# Nanobody mutations against a Streptomycetaceae DUF4166 domain-containing protein

Target sequence: MRNKDIEDSKVVGRLAEALSSGALVRVHRSAIPGADRLDGFVVGTSAAWTLIALCSDVQLDGWAAVRTADVTKVGWRGGTDCLTVRALRRRGRWPARAPEPGLVLDGLADLAEGASRAFGLVSLHVERDAPDACWIGEVAAVRPKSLRLREVDTEARWYPQLSKFPFEDVTRVGFGGRYERTLLEFAGPYR

Starting nanobody, numbered sequentially: QVQLQQSGGGLVQAGGSLRLSCAASGRTYGTPDMGWFRQAPGKEREFVGGINGADGSTTYADSVRGRFTISRDDAKATVYLQMNSLKPEDTAVYYCATRLGTYYKKTGTGALIWGQGTQVTVSS

All structures and outcomes here are computed predictions, with no experimental confirmation.

## Y29A

Were the binder to take on Y29A, the predicted result would be weaker binding. This CDR1 tyrosine lies against target V126, W135 and F165 and hydrogen-bonds to D129 and D169. Alanine lacks both ring and hydroxyl, and the variant cannot be placed reliably.

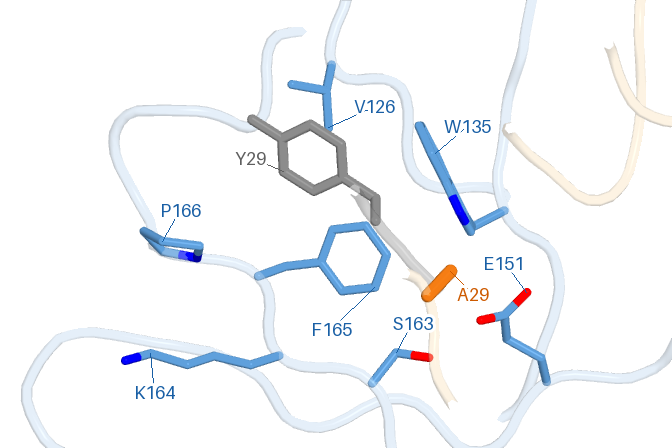
Y29A near target V126, W135 and F165, with the old side chain gray, the new one orange and target residues blue. Dashes in these pictures mark polar contacts in a single prediction; the text follows the consensus of the predictions, so the two can differ.

## G101L

The model predicts that G101L impairs binding. This CDR3 glycine only grazes target C134 and W135. Leucine may not fit there, but the variant's pose is too uncertain to tell.

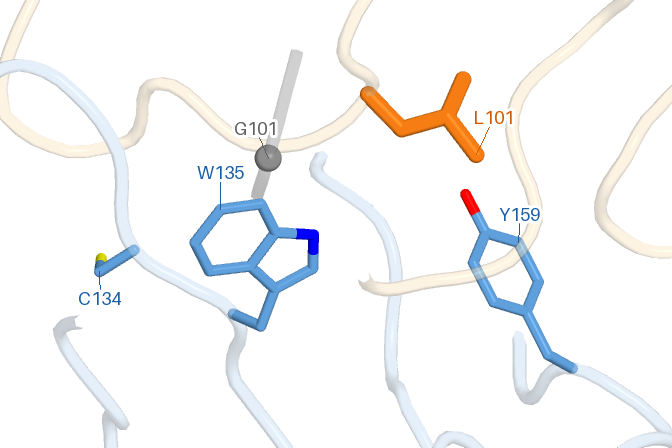
G101L near target C134, W135 and Y159.

## Y103W

When Y103W is introduced, the modelled complex is tighter, and the variant becomes the template. Both CDR3 aromatics pair with the backbone of target C134 and rest against C134 and Y179; the larger indole may cover them better. Elsewhere, binder D33 gains contact with target Y159, and binder T102 with target V152.

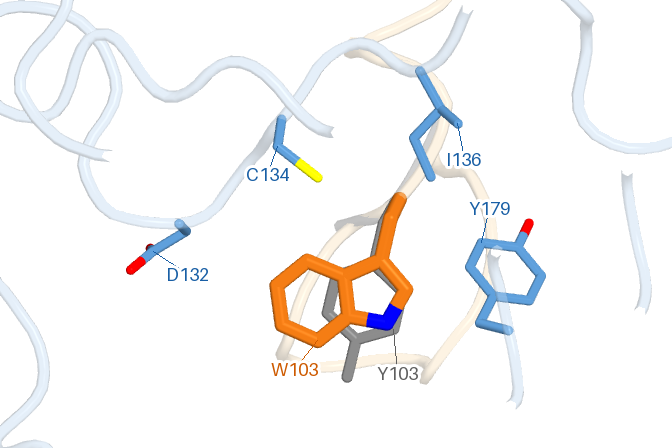
Y103W near target C134, I136 and Y179.

## L100W

L100W diminishes predicted binding, so the template stays. In CDR3, leucine touches target A133, whereas tryptophan reaches A130 and W135. Binder T102 loses its hydrogen bonds to target V152 and Y179 and its packing against V152, suggesting that the loop adjusts to the larger ring.

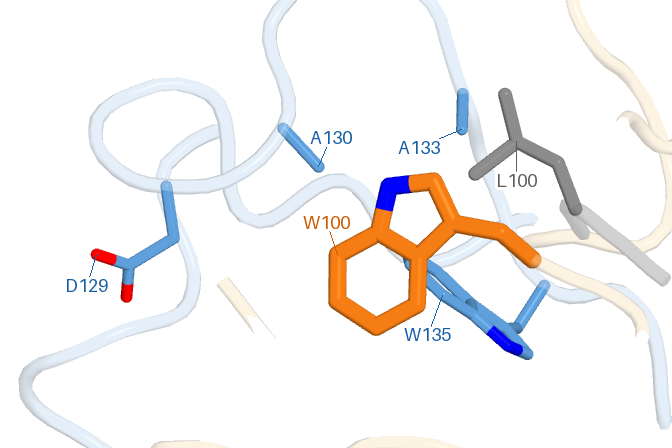
L100W near target A130, A133 and W135.

## L100W/Y104S

With L100W/Y104S, predicted affinity rises sharply, and both mutations enter the template. Binder W100 makes the same contacts as before, and T102 suffers the same losses. The difference is at CDR3 position 104, where a tyrosine lying against target D132 gives way to a serine that hydrogen-bonds to its backbone. Binder K106 also packs against D132.

A small polar residue probably suits this acidic loop better. Serine turns the outcome around when W100 is present, but is not tested alone.

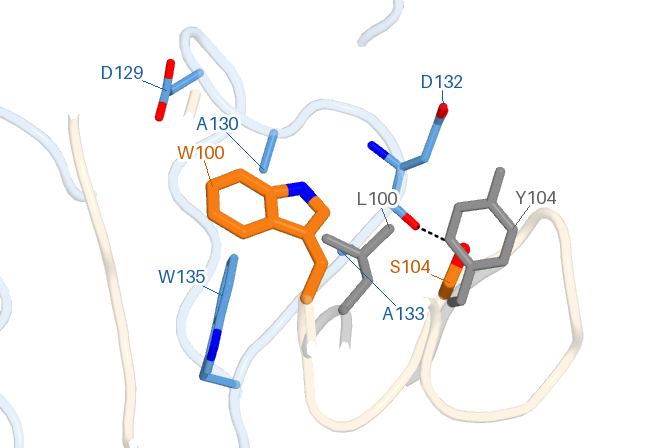
L100W/Y104S near target A130, D132, A133 and W135.

## A54G

For A54G, the model expects binding to rise, and the mutation is kept. This CDR2 position gives up contact with target Y159 and P160 but retains its backbone hydrogen bond to Q161. The contacts do not explain the gain, though glycine's flexibility may help.

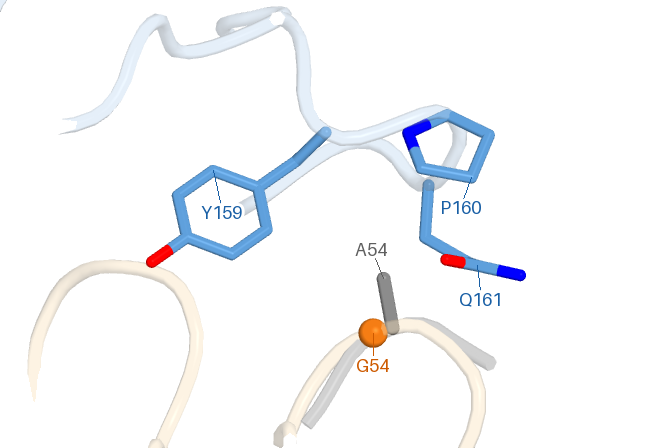
A54G near target Y159, P160 and Q161.

## G30L

Adding G30L to the template is predicted to cost a great deal of binding. The CDR1 glycine skims target W135, E151, S163 and F165, and leucine finds no substantial contact. Its bulk appears to displace its neighbors: binder Y29 loses its hydrogen bond to target W135, and binder T31 loses its bonds to target E151.

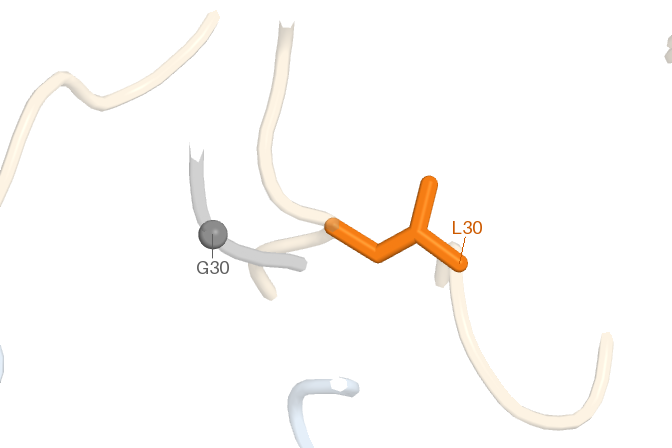
G30L, with the old binder overlaid on the new pose and no target residue near enough to draw.

## G30R/R99I

The model predicts impaired binding for G30R/R99I. Binder R99, in CDR3, forms a salt bridge with target E151 and a hydrogen bond to Y159, while isoleucine makes no lasting contact. The new R30 takes over both partners, but binder Y29 loses its hydrogen bonds to target W135 and D169. Either mutation could be responsible, and neither is kept.

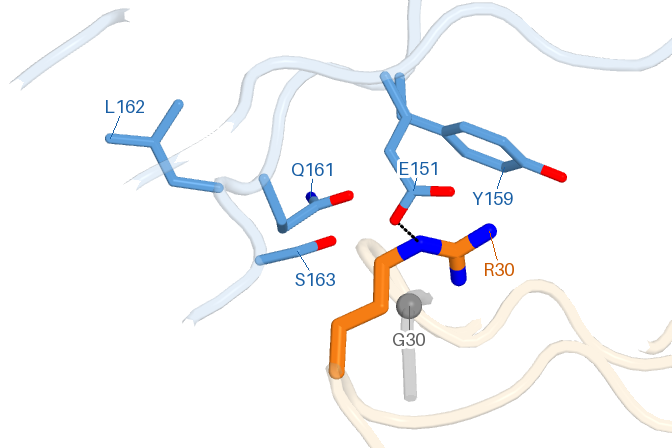
G30R near target E151, Y159 and S163, with the old binder overlaid on the new pose.

## W103Y

When W103Y is introduced, the modelled complex is weaker, so tryptophan stays. The restored tyrosine has the same partners, target C134 and Y179. The contacts alone do not explain the preference, but the larger ring is now favored in two different templates.

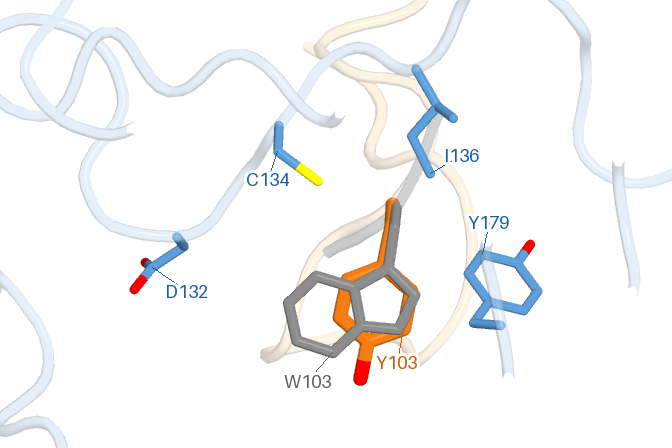
W103Y near target C134, I136 and Y179.

## Y29D/K105N

Y29D/K105N greatly diminishes predicted binding and leaves no dependable pose. Aspartate removes the binder's Y29 ring and would put a negative charge near target D129 and D169. In CDR3, neutral asparagine cannot replace K105's salt bridges to target D36 and D132. Both changes plausibly contribute.

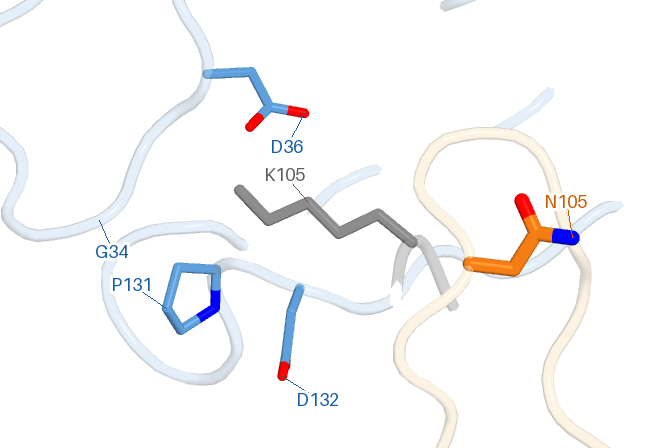
K105N near target G34, D36 and D132.

## G30L/T102W

With G30L/T102W, predicted affinity falls steeply, and the binder's placement is uncertain. Binder T102, in CDR3, pairs with the backbone of target C134, nestles against W135 and I136, and hydrogen-bonds to the I136 backbone. Tryptophan may be too large here, but G30L is very damaging alone, so the effect of T102W is unresolved.

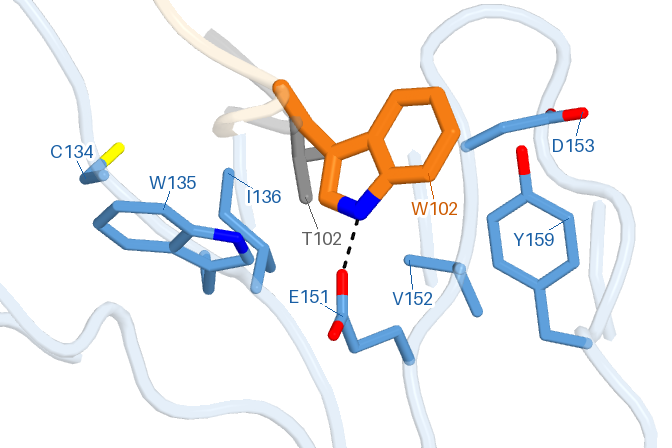
T102W near target C134, W135 and I136.

## G30K/D33N

For G30K/D33N, the model expects binding to fall substantially. In CDR1, K30 gains a salt bridge to target E151, while N33 loses the aspartate's hydrogen bond to target Y159. Binder Y29 also loses its bond to target W135 and its hold on D169. The mutations are not separated, but a side chain at position 30 again accompanies a disturbed Y29.

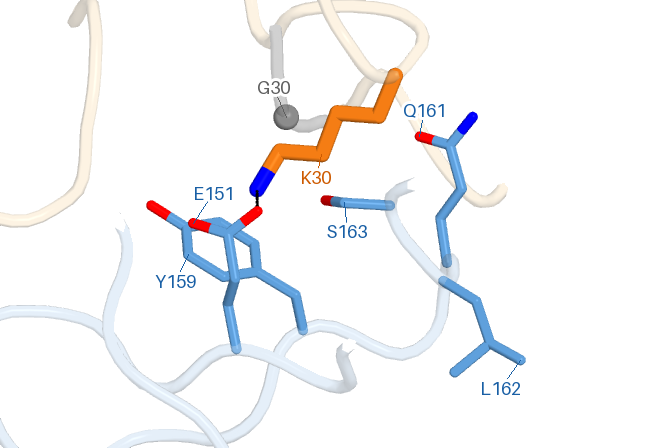
G30K near target E151 and Q161, with the old binder overlaid on the new pose.

## G54R/K105L

Were the binder to take on G54R/K105L, the predicted result would be much weaker binding. R54 forms a salt bridge with target D153 and lies along R157 through P160, although R157 shares its charge. Leucine forfeits K105's salt bridges to target D36 and D132, and binder W103 and S104 lose their bonds to the target backbone. CDR3 seems to loosen, though either mutation may contribute.

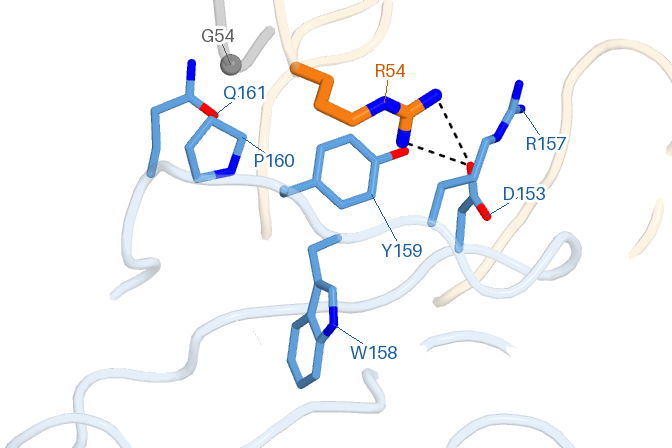
G54R near target D153, R157, W158 and Y159.

## G54V

The model predicts that G54V impairs binding, so glycine stays. Valine touches target Q161, but the backbone hydrogen bond to that residue disappears. As with alanine, side-chain contact here seems to be worth less than glycine's small size and flexibility.

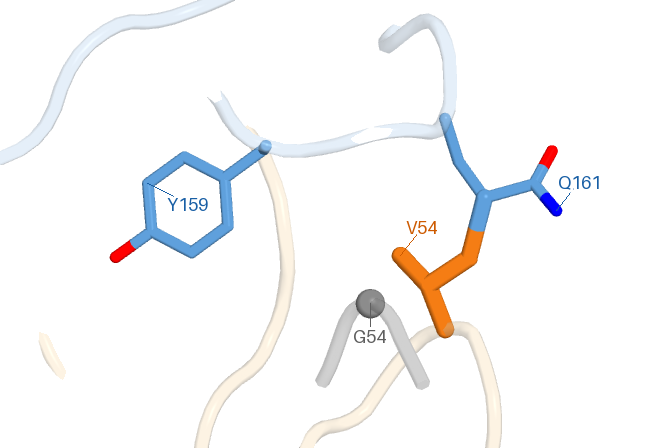
G54V near target Y159 and Q161.

## T31I

When T31I is introduced, the modelled complex is tighter, and the mutation is kept. This CDR1 position loses its side-chain hydrogen bond to target E151 but retains the backbone one. Isoleucine stays against target Y159 and also reaches Q161. The added packing probably outweighs the lost bond, along with one lost between binder R99 and target Y159.

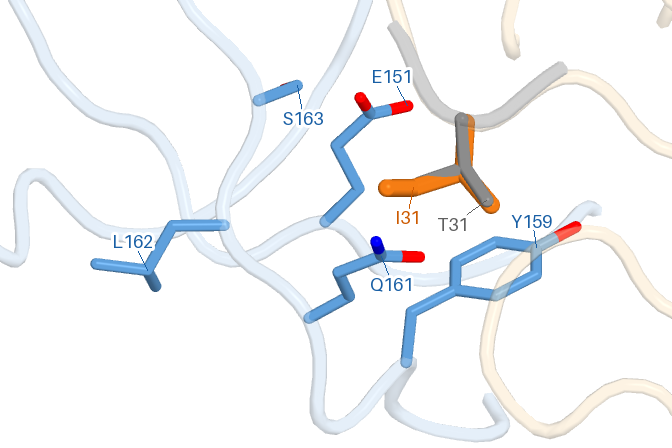
T31I near target E151, Y159 and Q161.

## The final design

The best design carries T31I/A54G/L100W/Y103W/Y104S. It has a confidently modelled interface and is predicted to bind far better than the starting nanobody.

Final sequence: QVQLQQSGGGLVQAGGSLRLSCAASGRTYGIPDMGWFRQAPGKEREFVGGINGGDGSTTYADSVRGRFTISRDDAKATVYLQMNSLKPEDTAVYYCATRWGTWSKKTGTGALIWGQGTQVTVSS

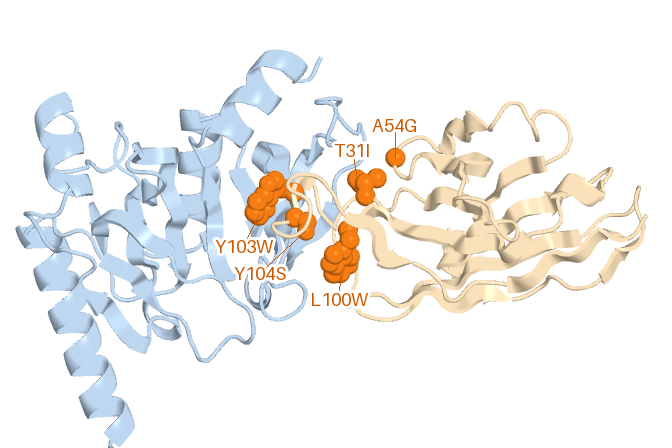
The final complex, with the target pale blue, the binder pale orange and the side chains changed from the start as orange spheres.

## What the target wants

The predictions favor a CDR3 that pairs with the backbone of target C134 through binder T102 and W103, with tryptophan preferred over tyrosine at 103. Binder W100 is favored alongside the small, polar S104, but not with Y104. Positive side chains meet the target's acids: R27 at D169, R99 at E151, K105 at D36 and D132, and K106 at D132. Evidence for needing these charges comes only from contacts and double mutations.

In CDR1, the predictions favor tyrosine at 29, which supplies both packing and hydrogen bonds, and hydrophobic isoleucine at 31 against target Y159 and Q161. They disfavor replacing binder glycines 30, 54 and 101: every variant that does so fares worse, even when it adds a salt bridge.